The target is 2-aminomuconate deaminase from Burkholderiaceae. The site is mostly helical, with exposed glutamates and arginines beside a patch of nonpolar side chains.

Target sequence: MDTSDALPAGGHYNKWRVVGDLMFFAGQVPRDDDRKILGETLEEQTVATIRNVQKVLQSAGCDLKDLVQIRAYLADPSDFSRFNSVYAEVMGEIRPPRTMISCQLNGVLVEIDGVAAKPSV

Starting minibinder, 70 residues: SIVEEGSRLLKNNVPKSTAESFVKRGKKIVAKLKKELKTSPEGYKEKLDLYKKLTRKVVVLEFKYGIPSN

Predicted starting complex, target first:
């Protein structure tokens, strides 16, 4: 289990963990290393969150194309259409299975966690 | 329009320097709009619409071309 990647966790947990060929990553939010929120709009925060997902994936030798499942959490259910629109524009042909729900978040509009399959060496 | 220019850059593969030039110009316009939205009622609705659309194009292009957000 590798708990020494470059990005510090926001609490008592690993940012990601590998089991066999699967890489599981903790929820990513639109915050920088100082925990400041990145972006004022839903669209800005979605892009920032996907960028943070990409960073955590890359720290484990994966990338967005390796995603096999994600879960998206929205603070406001009325943001679903806007989220889906900008998400599609950023992700392009990368379309992992996705579950999306609305729930209370800690000061952010969007959070994403998921699973990737490690690429062959 | 600048929003349409941004859309074309997202649709096509262009040199990174072309995307960087757009992002730089877009950020200047976004900053000006943000200030005007706080200080002037004139054209508020149109300025807000452009602000939202252009901000979106800037951040998506930054992502596509690996351009730092800061």
């Amino acid at each position: 289990m590798d708990t020494s990647d470059a990005l510090p966790a926001g609490g008592h947990y690993n940012k990601w963990r590998v089991v066999g060929d699967l890489m599981f990553f903790a929820g990513q939010v639109p915050r920088d290393d100082d925990r400041k929120i990145l972006g004022e709009t839903l669209e800005e925060q979605t892009v920032a969150t996907i960028r943070n997902v990409q960073k955590v994936l890359q720290s484990a030798g994966c990338d967005l194309k390796d995603l096999v499942q994600i879960r998206a959490y929205l603070a406001d259910p009325s943001d679903f259409s806007r989220f889906n629109s900008v998400y599609a524009e950023v992700m392009g042909e990368i379309r992992p299975p996705r579950t999306m729900i609305s729930c209370q978040l800690n000061g952010v509009l969007v959070e994403i966690d998921g699973v990737a399959a490690k690429p062959s060496v | 329009s600048i929003v349409e220019e941004g859309s074309r850059l997202l649709k096509n593969n262009v040199p990174k320097s072309t995307a960087e030039s757009f992002v730089k110009r877009g950020k200047k316009i976004v900053a000006k709009l943000k200030k005007e939205l706080k200080t002037s009622p004139e054209g508020y609705k149109e300025k807000l619409d452009l602000y939202k659309k252009l901000t979106r194009k800037v951040v998506v292009l930054e992502f596509k071309y690996g351009i730092p957000s800061n």

The binder meets the site mainly through helix 3, and each mutant is compared with the current lead, initially this starting design. Every structure and verdict here is a model's computed view of the interface, not a laboratory measurement.

## Mutant 1

Does binding get worse or better with K34E?

Prediction: Much worse, most likely.

Binder K34, in helix 2, forms a salt bridge with target E40. The mutant has no reliable pose, probably because glutamate turns that attraction into repulsion.

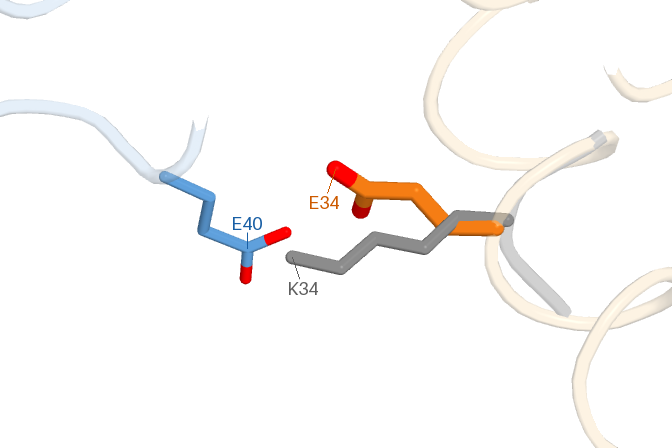
K34E near target E40, with the old side chain gray, the new one orange and target residues blue. These views use one predicted model apiece and draw its polar contacts as dashes; a bond that most other predictions lack is treated as absent in the text.

## Mutant 2

Does T55S/F63Y bind more tightly than the current lead?

Prediction: No, far less tightly.

In helix 3, T55 rests against target E44, and F63 against target I50, R51, Q54, L64 and V90. The model cannot place the mutant confidently. Serine removes a methyl group and tyrosine brings a hydroxyl into largely nonpolar surroundings; either could be responsible.

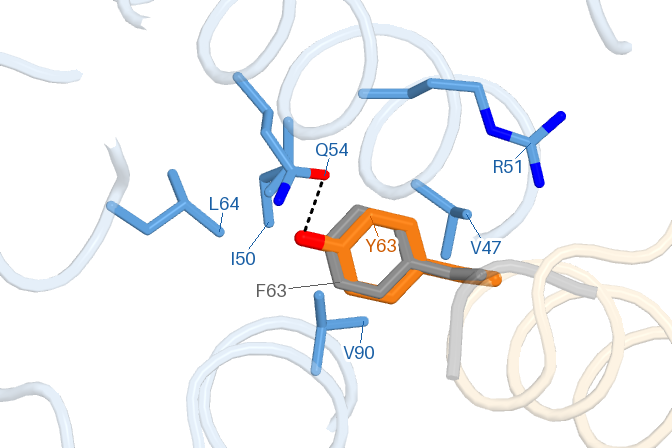
F63Y among target V47, I50, R51, Q54, L64 and V90.

## Mutant 3

Would R56G tighten or loosen the grip on the target?

Prediction: Tighten it considerably.

R56, in helix 3, contacts target E43, S85 and V86, hydrogen-bonds to S85 and pairs with E89. Glycine only grazes E43. Elsewhere, binder Y51 gains contact with target T41, binder K52 meets the like-charged target R82, and binder F63 leaves target I50. The helix may settle differently, but the contacts do not readily explain the gain. R56G joins the lead.

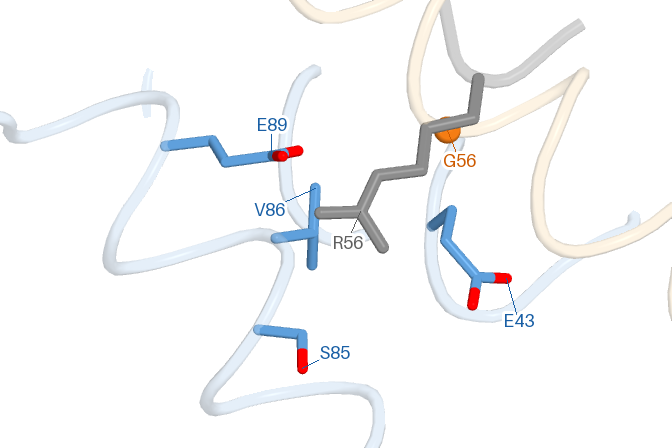
R56G with target E43, S85, V86 and E89.

## Mutant 4

Does Y51F improve affinity for the target?

Prediction: No, affinity drops.

Either ring at this helix 3 position lies against target T41, so the contacts leave the drop unexplained. The missing hydroxyl, which bonds to target E40 in the starting design, may suit this polar edge.

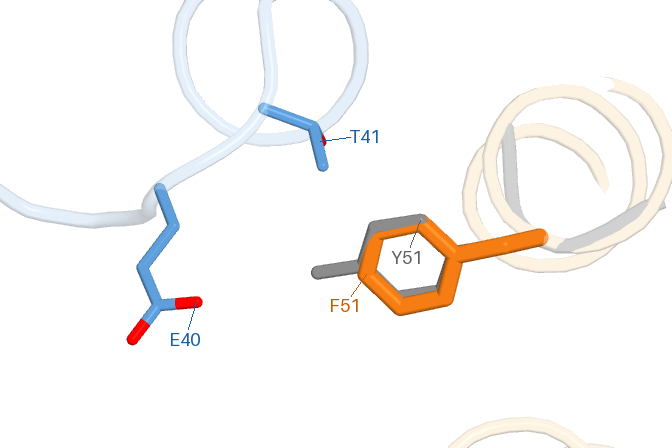
Y51F beside target E40 and T41.

## Mutant 5

Does K52Y compromise recognition of the target?

Prediction: No, recognition improves.

K52, in helix 3, holds a positive charge near target R82. Tyrosine keeps the R82 contact and adds target T41, while binder K57 gains packing against target E89. Replacing a repelling charge with a neutral ring plausibly helps. K52Y is carried forward.

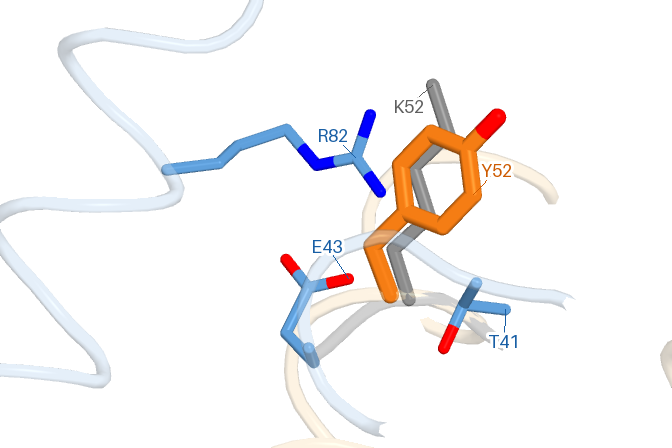
K52Y with target T41, E43 and R82.

## Mutant 6

Is binding better or worse with K38E?

Prediction: Most likely neither.

Neither lysine nor glutamate at this helix 2 position makes lasting contact with the target, which probably explains why the charge reversal is tolerated. The lead keeps K38.

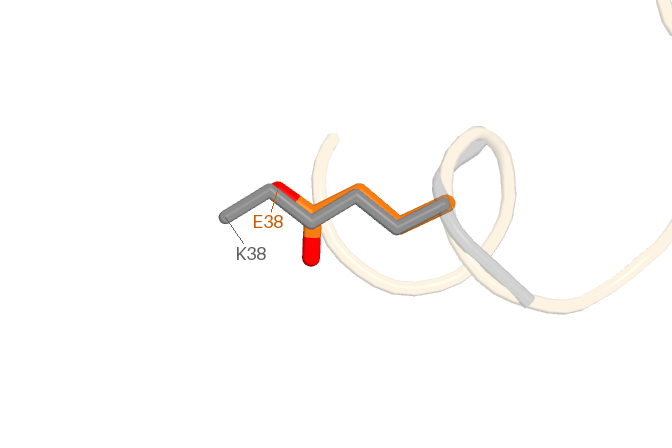
K38E, with no target residue close enough to draw.

## Mutant 7

Does G43N bind more tightly than the current lead?

Prediction: No, about as tightly.

Binder position 43 sits in a loop and has no steady target contact before or after. Binder K64 newly touches target V90, without evident benefit, and the mutation is not kept.

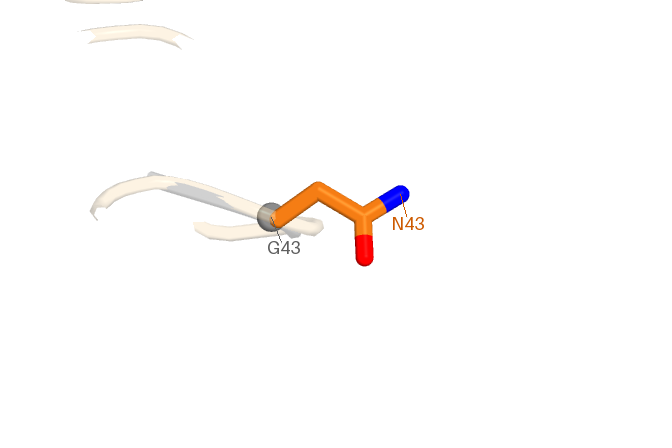
G43N, with no target residue near enough to show.

## Mutant 8

Would V60L/F63V tighten or loosen the grip?

Prediction: Loosen it.

In the lead's helix 3, V60 contacts target E89 and V90, and F63 contacts target V47, R51, Q54, L64 and V90. The mutant docks differently, with L60 against target M91, G92 and I94, and V63 against target D63, L64, K65 and I94. Both residues remain nonpolar, so shape seems to matter, though their effects cannot be separated.

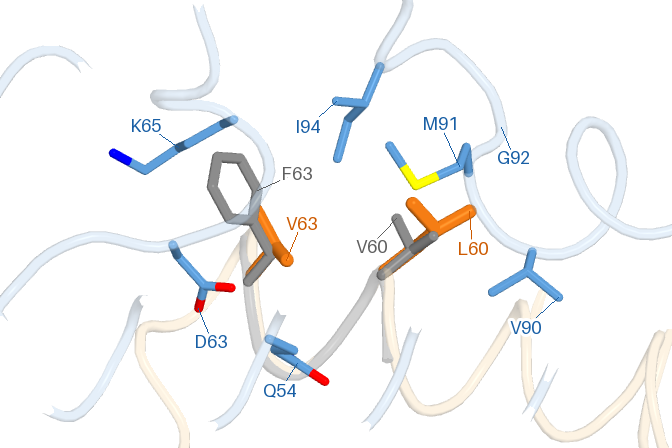
V60L/F63V with target Q54, D63, K65, V90, M91, G92 and I94, the earlier binder laid onto the mutant's pose.

## Mutant 9

Does T55D/G56A improve this binder's affinity?

Prediction: No, affinity drops sharply.

In helix 3, T55 leans on target E44 and G56 just brushes target E43. No dependable pose emerges for the mutant. Aspartate beside two glutamates is a plausible cause, but alanine is not tested alone.

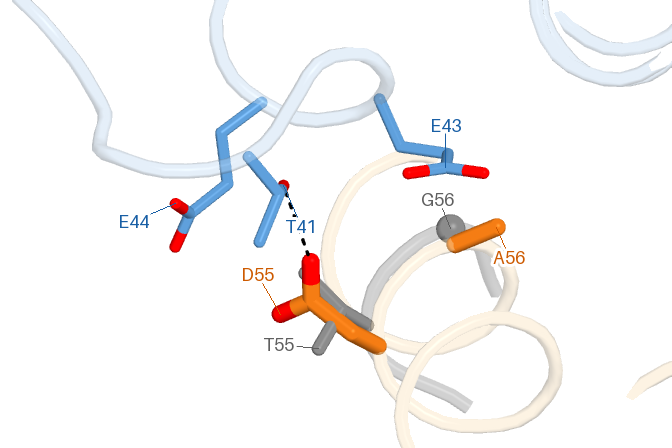
T55D/G56A near target T41, E43 and E44.

## Mutant 10

Does L10R/T55G compromise recognition?

Prediction: Yes, severely.

L10, in helix 1, lightly touches target E89, whereas R10 skims target E43. G55 gives up threonine's contact with target E44 and only grazes target L38. The pose shifts, parting binder V60 from target V90 and binder F63 from target V47. Glycine may remove support from helix 3, though arginine could also contribute.

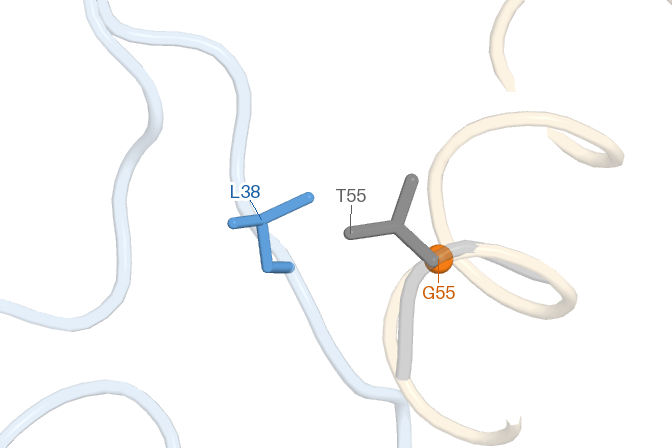
T55G near target L38, the earlier binder laid onto the mutant's pose.

## Mutant 11

Does binding get worse or better with Y51F/V59L?

Prediction: Much worse, most likely.

In helix 3, Y51 contacts target T41, and V59 fits against target E44 and V47. The mutant's placement is uncertain. Y51F alone is unfavorable but retains a pose, suggesting that the longer leucine adds a problem of fit.

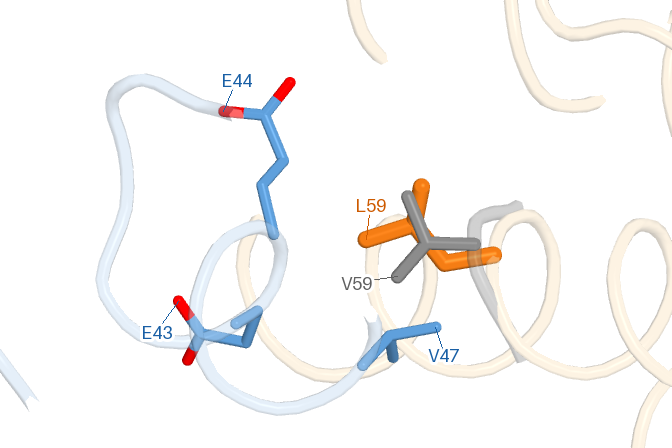
V59L with target E43, E44 and V47.

## Mutant 12

Does Y52V/F63L bind more tightly than the current lead?

Prediction: No, far less tightly.

Two helix 3 rings disappear: Y52, against target T41 and R82, and F63, in the patch around target V47, L64 and V90. The model finds no convincing pose. Smaller side chains may cover too little surface at one or both positions.

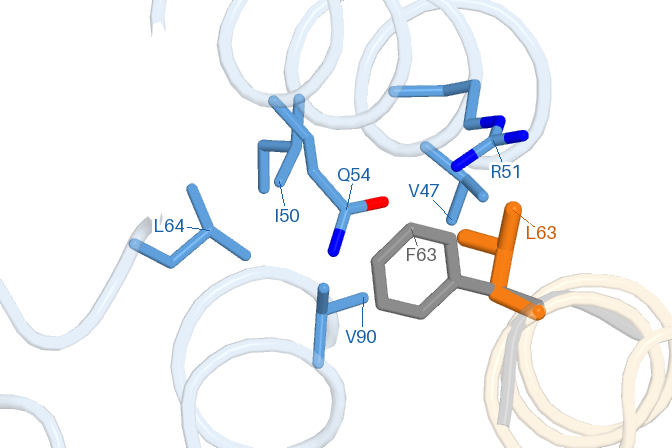
F63L laid onto the earlier pose, among target V47, I50, R51, Q54, L64 and V90.

## Mutant 13

Would Y52H/G56R tighten or loosen the grip?

Prediction: Tighten it.

In helix 3, H52 gives up tyrosine's contact with target T41 but still lies against target R82 and adds a hydrogen bond to it. R56, unlike glycine, packs against target E43, S85, V86 and E89, forming a salt bridge with E89. Binder V59 gains target E43, while binder K57 loses its packing on E89. Arginine's value may depend on its neighbor at 52, though the pair's contributions are not separated here. Both mutations are carried forward.

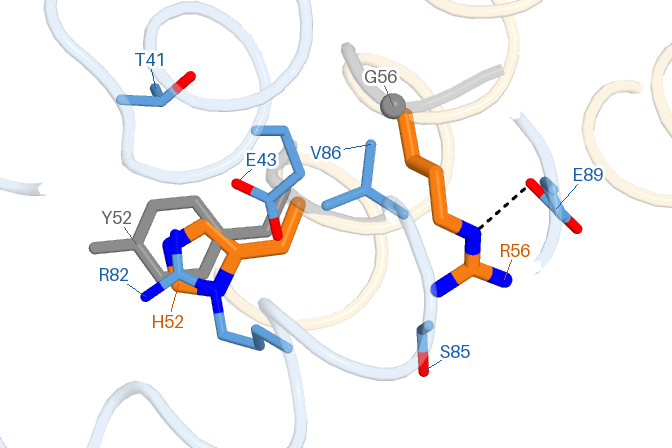
Y52H/G56R with target T41, E43, R82, S85, V86 and E89.

## Mutant 14

Does F63L improve affinity for the target?

Prediction: No, affinity drops.

Leucine retains phenylalanine's contacts with target V47, R51 and V90 but loses Q54 and L64. The larger ring apparently spans this patch better.

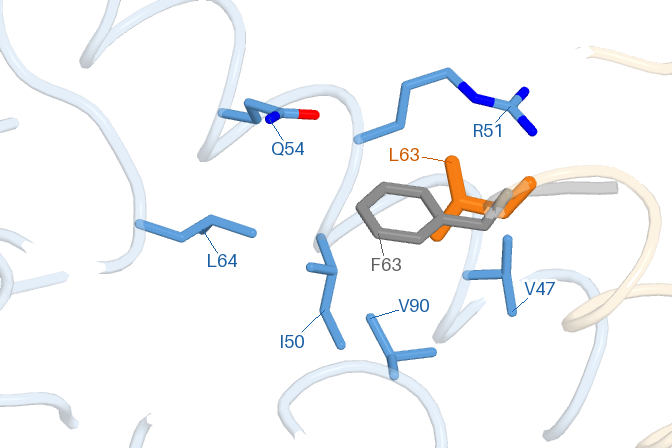
F63L among target V47, I50, R51, Q54, L64 and V90.

## Mutant 15

Does H52R/R56T compromise recognition?

Prediction: Yes, recognition suffers.

R52 touches target E43 and R82, but replaces the hydrogen bond to R82 with a like-charge encounter. T56 still contacts target V86 and E89, yet loses E43, S85 and the salt bridge. Binder V59 also leaves target E43. Either mutation could account for the decline.

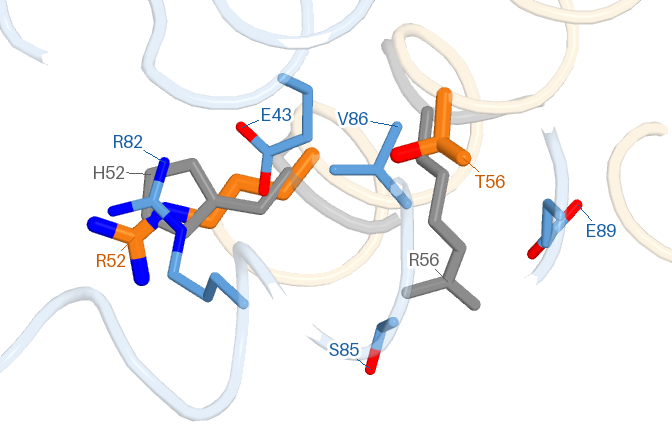
H52R/R56T with target E43, R82, S85, V86 and E89.

## Mutant 16

Is binding better or worse with K57R/V59W?

Prediction: Much worse, most likely.

In helix 3, K57 forms a salt bridge with target E89, and V59 nestles against target E43, E44 and V47. The mutant cannot be placed reliably. Arginine preserves the charge, so crowding by tryptophan is the likelier, though unproven, cause.

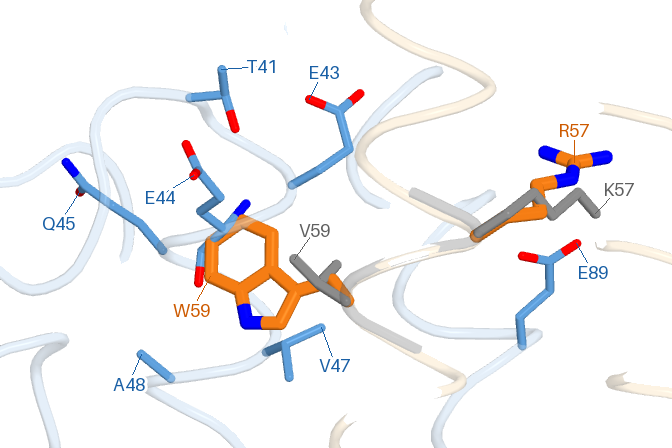
K57R/V59W laid onto the earlier pose, with target T41, E43, E44, Q45, V47, A48 and E89.

## What the target wants

The best design is mutant 13: SIVEEGSRLLKNNVPKSTAESFVKRGKKIVAKLKKELKTSPEGYKEKLDLYHKLTRKVVVLEFKYGIPSN

With R56 restored, it differs from the start only by K52H, yet it has a confidently modelled interface and is predicted to bind far better.

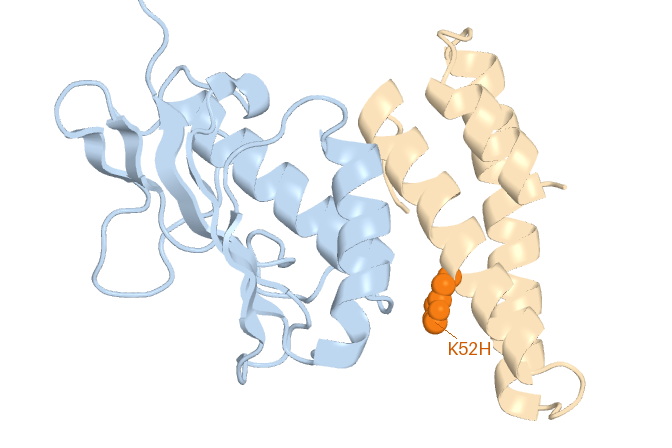
The final complex, with the target pale blue, the binder pale orange and the side chain that differs from the start as orange spheres.

The predictions favor a helix 3 with closely fitting side chains: F63 across the target patch around V47, L64 and V90, V59 against target E43, E44 and V47, V60 against target E89 and V90, and T55 against target E44. The evidence for the last three comes only from double mutants.

Around these, the predictions favor positive charges facing the target's glutamates: K34 opposite E40, and K57 and R56 opposite E89, although glycine beats arginine at 56 when lysine occupies 52. Binder position 51 prefers tyrosine to phenylalanine, and position 52 does best with a ring that is likely neutral, such as histidine hydrogen-bonding to target R82.

The changes to avoid, on these predictions, are acidic residues facing target E40 or E44, positive charge beside target R82, extra bulk at binder position 59, and smaller side chains at binder positions 55 and 63.